# Design review: an antibody Fv against an archease domain-containing protein

The target is the archease domain-containing protein from Candidatus Acetothermia bacterium.

Target sequence: MEEIIIQRDEQNRILGLTGRGMEEGSLATTSTLHFLQATISSMTDYLHVTPDFSVGKELHLVVDRSDSHLNREIDAIMETLVIGLKMLAKEYPGDFVVHEATVSIRV

Starting heavy chain (HC) and light chain (LC), each numbered sequentially: VH: EVQLVESGGGLVQPGGSLKLSCAASGFTLSKFDVHWVRQASGKGLEWVGRIELKSQNYATAYAASMRGRLTISRDDSKNTAFLQMNSLKSDDTAMYYCVIRNVTLPPQWGQGTLVTVSS VL: DIVMTQSPLSLSVTPGEPASISCRSSQSMYKEGELQEIEWYLQKPGQSPQPLIYLEIERVSGVPDRFSGSGSGTDFTLKIIRVEAEDAGTYYCMQAQHLPFTFGQGTRLEIK

Modelled complex:
Amino acid sequence: MEEIIIQRDEQNRILGLTGRGMEEGSLATTSTLHFLQATISSMTDYLHVTPDFSVGKELHLVVDRSDSHLNREIDAIMETLVIGLKMLAKEYPGDFVVHEATVSIRV
Amino acid sequence: EVQLVESGGGLVQPGGSLKLSCAASGFTLSKFDVHWVRQASGKGLEWVGRIELKSQNYATAYAASMRGRLTISRDDSKNTAFLQMNSLKSDDTAMYYCVIRNVTLPPQWGQGTLVTVSS
Amino acid sequence: DIVMTQSPLSLSVTPGEPASISCRSSQSMYKEGELQEIEWYLQKPGQSPQPLIYLEIERVSGVPDRFSGSGSGTDFTLKIIRVEAEDAGTYYCMQAQHLPFTFGQGTRLEIK
Repeated sequence: MEEIIIQRDEQNRILGLTGRGMEEGSLATTSTLHFLQATISSMTDYLHVTPDFSVGKELHLVVDRSDSHLNREIDAIMETLVIGLKMLAKEYPGDFVVHEATVSIRV
Repeated sequence: EVQLVESGGGLVQPGGSLKLSCAASGFTLSKFDVHWVRQASGKGLEWVGRIELKSQNYATAYAASMRGRLTISRDDSKNTAFLQMNSLKSDDTAMYYCVIRNVTLPPQWGQGTLVTVSS
Repeated sequence: DIVMTQSPLSLSVTPGEPASISCRSSQSMYKEGELQEIEWYLQKPGQSPQPLIYLEIERVSGVPDRFSGSGSGTDFTLKIIRVEAEDAGTYYCMQAQHLPFTFGQGTRLEIK
């Protein structure tokens, strides 16, 4: 079971996400990694910010919101990613779940 | 190796002051909120305060029991956080833990440093 | 402040049997469509607390799958489906959703 946890602040802005249960060869995992790569590349190449990203047993992405002038652009990119992940969960309901959480930590 | 190590505990008289340190090695502390939690001998756990990241202007919050007597600070260039305690009382005797938190990670705890407030 | 109340305060369990520890919050932790920031810890003598569960249901990496968390607004539960000798110690719940963060008073688990 692939699981994505979307972490938001109290203002509903996306701070990051956690990916668990990734399975090599799975269409859900391959699609998730593709969406994440496009998202990260949009931030690095287009917005010139570098999210904190690691992949291992679990996947961790923390967005870089240190330049508040980019918040609107970061929100558009991240909400598009979340919409795509929720569409995947709808297509693979036994293999993929998306959870949401509001965390007390801010970026 | 990844470590989070508290230091600066010891014996102090009532009314005294003490500064605790929380040193990170093997990772970058500046990406984490730093919290302090204490535990009196044979007792439960009590959150005492936190300091947020630079992006949040190092904002602090404190438990009501400690308000006015604590200052939490950090020096990200030294990979270290601090807990300054003033006007210590005997019921402040406890093991003090630093606990780091990140948006996507579970909390990580140090080994603790013992503070004893006694005449 | 949100008071977290654990029950039982002490529990003695035969190896291989299940154990269940409950934690009740003094105010509802419910957030529509979201996981609650409820954490569970095990503290063995002479050690710092070890996190087991975060976000109500999520196991920390390396924690055995015999541990599970669940909850509903005010009532949260840690379950161990088959207790092992290494599970002995004091268990704490904690809410990290509203400042100040608050812990339950602890549940001592002993192995018969």

All structures and changes in binding described here come from computation, not from measurement.

## The HC loops at target Ile105 and His60

Round 1 mutates HC Arg101 to Tyr in CDR-H3, where the arginine rests against target Ile105. With tyrosine in place, the binder is predicted to underperform its parent, the starting design, which is retained. The variant cannot be placed reliably on the target, so its contacts offer no explanation.

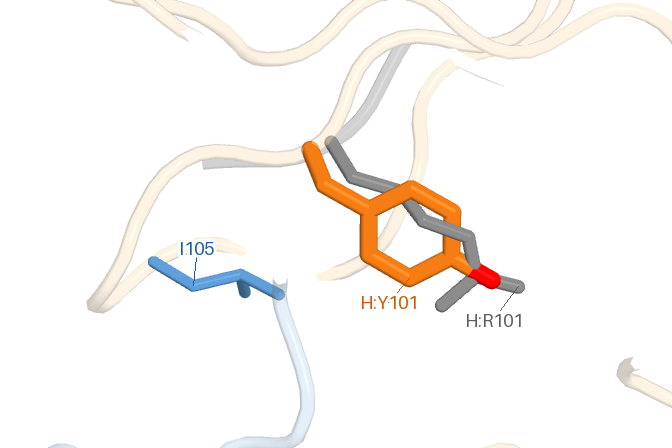
HC Arg101 to Tyr beside target Ile105, with the old side chain gray, the new one orange and the target blue. In every panel, a dashed line is a polar contact in that particular model; the text counts only contacts that most of the models share.

Round 2 changes HC Leu105 to Gly, removing a CDR-H3 side chain that lies against target His60. The prediction marks this as probably a better binder, and it becomes the parent. Glycine only grazes target Thr18 and His60, while HC Val103 gains contact with target Val62. HC Arg101 loses its packing against target Ile105, and HC Thr104 its backbone hydrogen bond to target Thr18. A smaller, more flexible residue may let the loop seat its valine better.

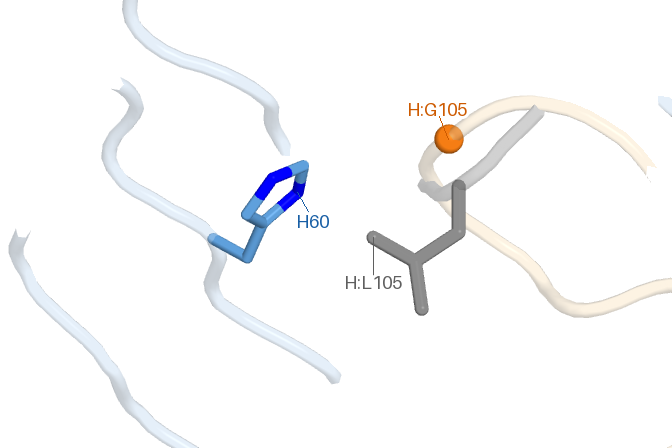
HC Leu105 to Gly, shown with target His60.

Round 3 tries HC Asp33 to Tyr in CDR-H1, where the aspartate touches target Ile105. The modeled complex suggests much looser binding than the parent's, and the mutation is dropped. Tyrosine still meets Ile105, but HC Leu53 and Gln56 lose their packing against target Val107 and Arg106, respectively. The bulky ring may displace the target's C-terminal tail from CDR-H2.

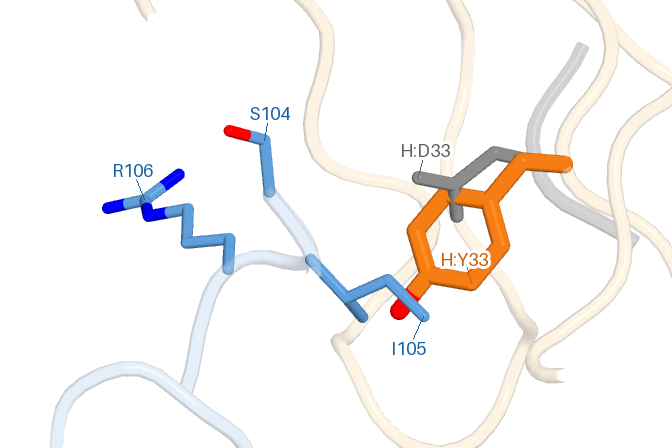
HC Asp33 to Tyr near target Ser104, Ile105 and Arg106.

Round 4 pairs HC Asp33 to Tyr with HC Gly105 to Leu. In the parent, the aspartate contacts target Ile105 and the glycine skims target Thr18 and His60. Following these mutations, the binder is predicted to bind far more weakly, and neither is kept. No dependable arrangement emerges, but restoring leucine evidently does not rescue the tyrosine.

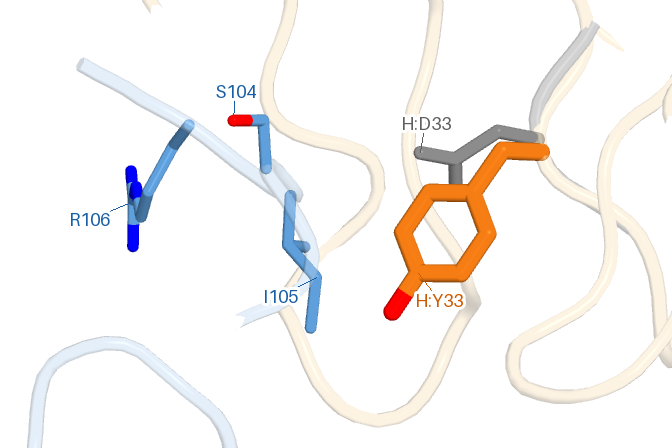
The HC Asp33 to Tyr mutation of this pair, with target Ser104, Ile105 and Arg106.

## The LC loops and CDR-H3 along the target strands

Round 5 shortens LC Glu58 to Asp in CDR-L2. The glutamate lies against target Ile5 and forms a salt bridge with target Arg20, close to the like charge of target Glu3. With aspartate, the modeled association deteriorates sharply, so the parent stands. The salt bridge survives, but the side chain leaves Ile5 and approaches the target's own Glu58, while LC Arg59 loses its backbone hydrogen bond to Arg20. Reach and packing seem to matter beyond charge pairing alone.

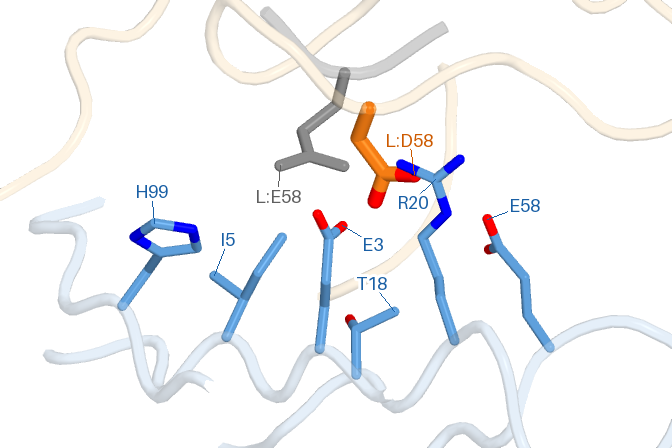
LC Glu58 to Asp among target Glu3, Ile5, Arg20 and Glu58.

Round 6 combines LC Glu34 to Gln with LC Glu58 to Ile. Glu34, in CDR-L1, lies along target Glu100 and Ala101 and hydrogen-bonds to target Thr102, while LC Glu58 meets target Ile5 and Arg20. Introduced together, the mutations improve the predicted affinity, and both pass into the new parent. Glutamine keeps the contacts of Glu34, isoleucine nestles against Ile5 and Arg20 without a salt bridge, and LC Lys31 now reaches Thr102. Removing negative charge near target Glu3 and Glu100 may help, though neither mutation can be credited separately.

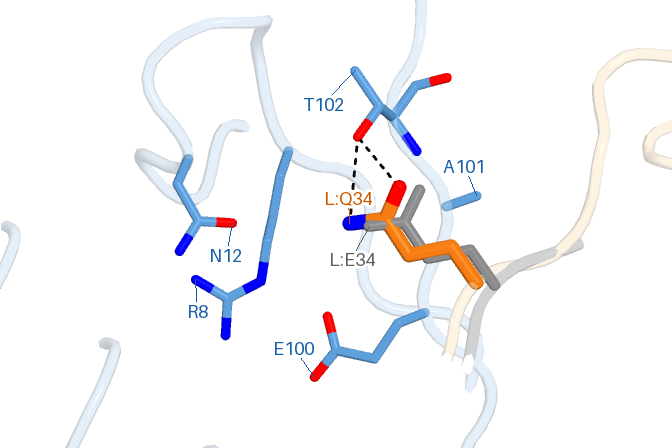
LC Glu34 to Gln beside target Glu100, Ala101 and Thr102.

Round 7 makes HC Gly105 to Trp and LC Leu55 to Tyr. The glycine lightly brushes target Thr18 and His60, and the CDR-L2 leucine touches target Ala101. With both rings in place, the binder appears in the model to fall far short of the parent, and both are discarded. Tryptophan leans on His60 and tyrosine spreads over target Ile5, Ala101 and Val103. However, HC Asp33 parts from target Ile105, and HC Glu52 loses its salt bridge to target Arg106. One or both rings may gain local contact at the expense of the grip on the tail.

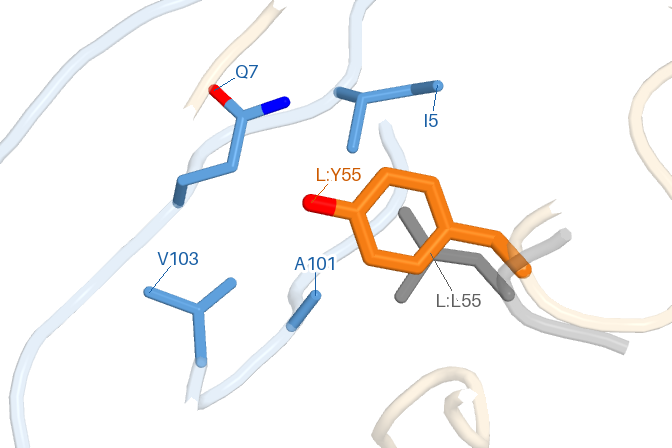
LC Leu55 to Tyr with target Ile5, Gln7, Ala101 and Val103.

## Around the target's C-terminal tail

Round 8 applies HC Asp33 to Tyr to the current parent, whose aspartate still touches target Ile105. The variant is computed to be probably a much worse binder and is set aside. Tyrosine now lies against target Arg106, HC Gln56 loses its packing there, and HC Val103 leaves Ile105. As in round 3, a large ring seems to disturb how the tail is held.

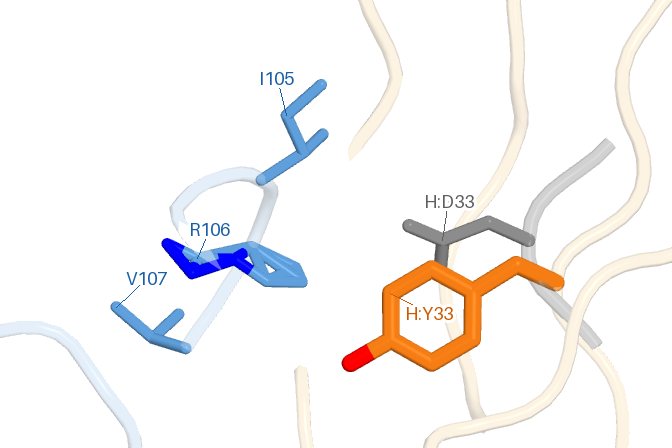
HC Asp33 to Tyr alongside target Ile105, Arg106 and Val107.

Round 9 revisits HC Arg101 to Tyr, with the arginine now only brushing target Ile105. The modeled complex suggests looser binding, so arginine stays. Tyrosine finds no lasting target contact. HC Asp33 separates from Ile105, the HC Glu52 salt bridge to target Arg106 breaks, and HC Gln56 loses its hydrogen bond to the backbone of target Val107. The arginine may therefore support the tail-binding surface indirectly.

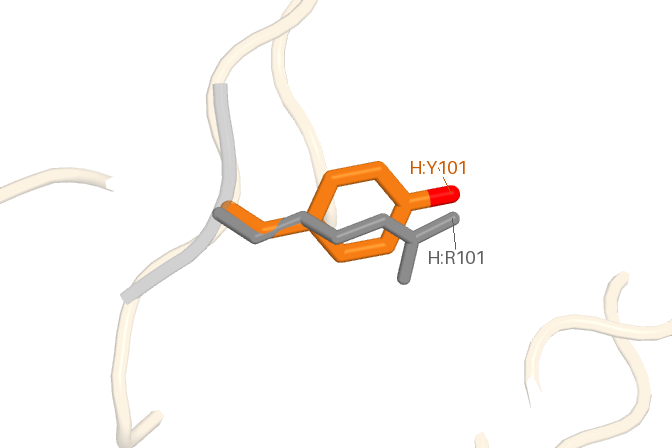
HC Arg101 to Tyr, with no target residue near enough to be drawn.

Round 10 joins HC Leu53 to Trp, in CDR-H2, with LC Phe101 to Met, in CDR-L3. The leucine contacts target Val107, and the phenylalanine just reaches target Ser104. Following these mutations, the binder is expected to bind more weakly, and the parent is unchanged. Methionine and LC Leu99 meet target Ile105, but tryptophan gives up Val107 and only grazes target Arg106. The same tail contacts disappear as in round 9, suggesting a shifted tail, for which either mutation could be responsible.

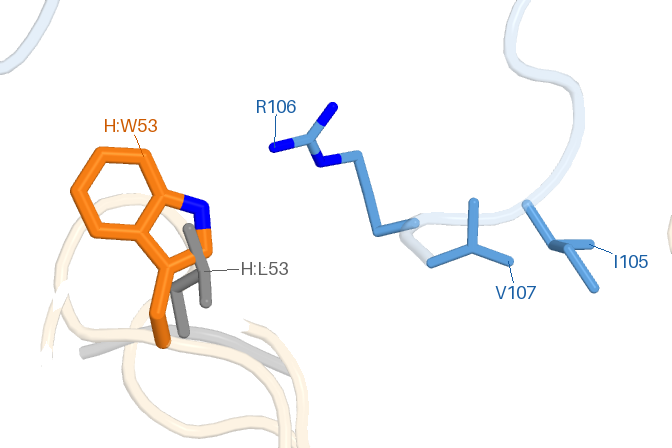
HC Leu53 to Trp near target Ile105, Arg106 and Val107.

## The CDR-H3 tip and the flanking LC contacts

Round 11 introduces HC Val103 to Leu and LC Glu37 to Tyr. The valine sits among target Gln7, Leu15, Val62 and Ile105, and the CDR-L1 glutamate hydrogen-bonds to the backbone of target Ser104. With this pair, the predicted association deteriorates greatly, and neither mutation goes forward. The bound geometry is uncertain. Crowding at the valine's site and loss of the glutamate's hydrogen bond are both plausible causes.

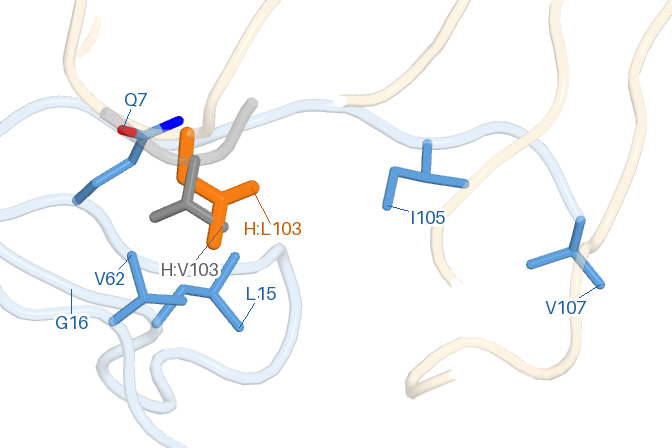
HC Val103 to Leu among target Gln7, Leu15, Val62 and Ile105.

Round 12 changes only HC Val103 to His, within that same cluster of target Gln7, Leu15, Val62 and Ile105. Introduced alone, histidine severely compromises the computed affinity, and valine remains. The model settles on no trustworthy placement. A larger, polar ring probably suits this mostly hydrophobic patch poorly.

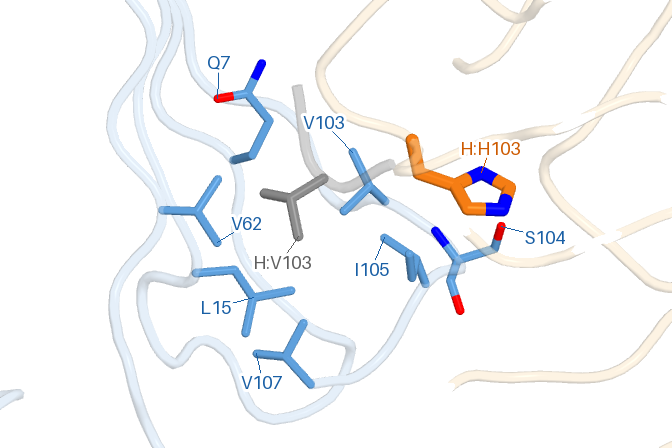
HC Val103 to His, overlaid on the parent's pose, with target Gln7, Leu15, Val62 and Ile105.

Round 13 mutates LC Arg59 to Lys, at a CDR-L2 position whose backbone hydrogen-bonds to target Arg20. With lysine in place, the binder is predicted to roughly match the parent, which keeps its arginine. The hydrogen bond persists, presumably because a main-chain contact is little affected by exchanging similar side chains.

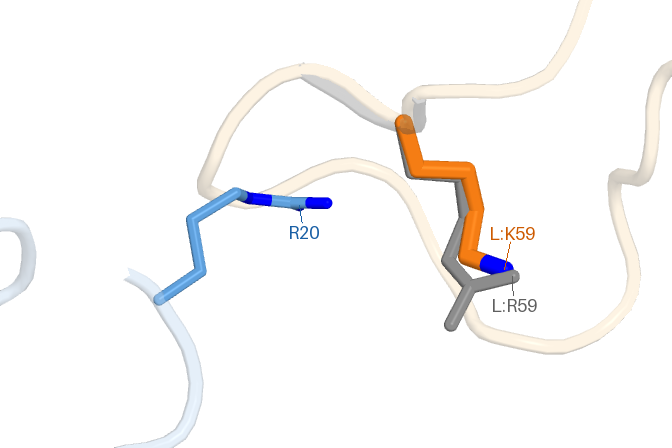
LC Arg59 to Lys next to target Arg20.

Round 14 tests HC Thr104 to His. This CDR-H3 threonine touches target Gln7, Leu17 and His60, and hydrogen-bonds to His60. The prediction rates the variant as probably a far poorer binder, and it is not adopted. Its contacts cannot be assigned with confidence, but histidine may be too large to reproduce threonine's close fit and hydrogen bond.

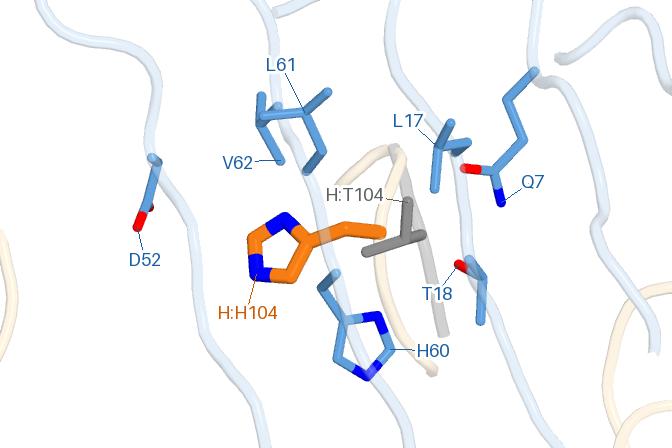
HC Thr104 to His with target Gln7, Leu17, Thr18 and His60.

Round 15 takes LC Ile58 to Lys, where the isoleucine rests against target Ile5 and Arg20. Modeling suggests that this greatly loosens binding, so isoleucine is retained. No reliable structure shows the cause, although a positive charge beside Arg20 could be repelled, and lysine may cover Ile5 less well.

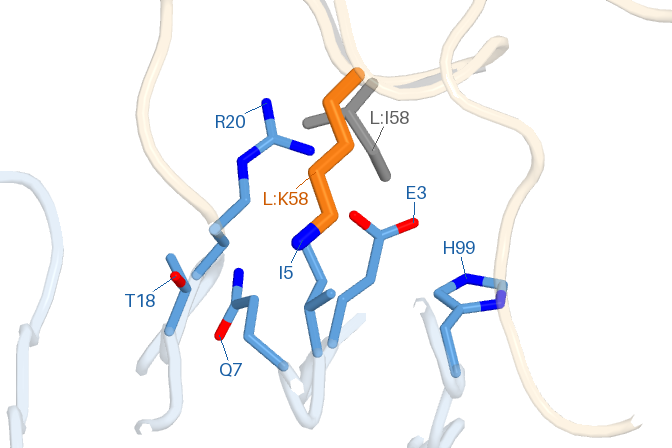
LC Ile58 to Lys, overlaid on the parent's pose, near target Glu3, Ile5 and Arg20.

Round 16 mutates LC Gln34 to Thr. The glutamine lies along target Glu100 and Ala101 and hydrogen-bonds to target Thr102. Following this mutation, the binder is predicted to bind much more strongly, and it becomes the parent. Threonine hydrogen-bonds to the target backbone at Glu100, Ala101 and Thr102, and to the Thr102 side chain. Neighboring LC Leu35 adds contact with Ala101 and a main-chain hydrogen bond to Thr102, while LC Lys31 bonds to target Asn12. The short, beta-branched residue probably draws CDR-L1 closer to this strand, outweighing lost CDR-H3 contacts with target Ile105 and Leu17.

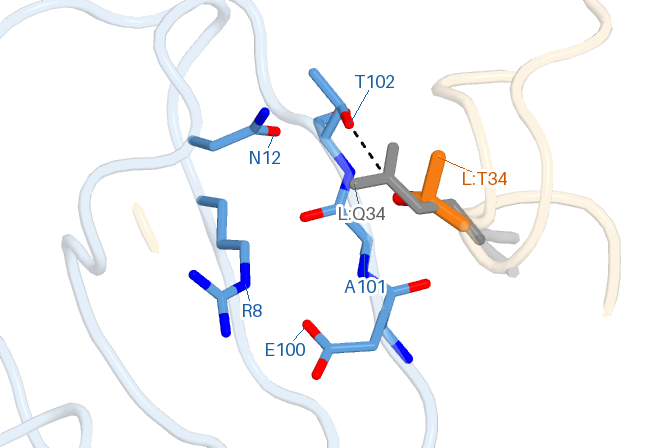
LC Gln34 to Thr with target Asn12, Glu100, Ala101 and Thr102.

## The interface as a whole

The best design is that of round 16, predicted to bind far better than the start and with a confidently modeled interface. It carries HC Leu105 to Gly, LC Glu34 to Thr and LC Glu58 to Ile.

Final sequence: VH: EVQLVESGGGLVQPGGSLKLSCAASGFTLSKFDVHWVRQASGKGLEWVGRIELKSQNYATAYAASMRGRLTISRDDSKNTAFLQMNSLKSDDTAMYYCVIRNVTGPPQWGQGTLVTVSS VL: DIVMTQSPLSLSVTPGEPASISCRSSQSMYKEGTLQEIEWYLQKPGQSPQPLIYLEIIRVSGVPDRFSGSGSGTDFTLKIIRVEAEDAGTYYCMQAQHLPFTFGQGTRLEIK

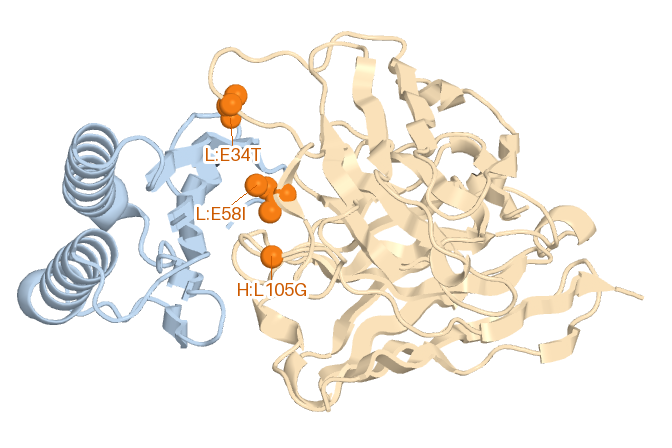
The final complex, with the target pale blue, the binder pale orange and the side chains that differ from the start as orange spheres.

Along target Glu100 to Thr102, the predictions favor close backbone pairing, with a short, hydroxyl-bearing threonine at LC 34 beside LC Leu35. At LC 58 they favor an uncharged, branched side chain against target Ile5 and Arg20 over aspartate or lysine, although isoleucine's advantage over glutamate is never isolated. LC 59 binds through its backbone and accepts arginine or lysine.

In CDR-H3, the predictions favor compact residues: hydrophobic valine at HC 103 against target Leu15 and Val62, hydrogen-bonding threonine at HC 104 against target His60, and glycine at HC 105. They disfavor histidine at HC 103 or 104.

At the target's tail, they favor preserving LC Glu37 at Ser104, HC Asp33 at Ile105, and HC Glu52, Leu53 and Gln56 around Arg106 and Val107. They argue against tyrosine at HC 33 or 101, and more broadly against added bulk: every variant given a new aromatic ring is predicted to bind worse, even when that ring makes fresh contacts.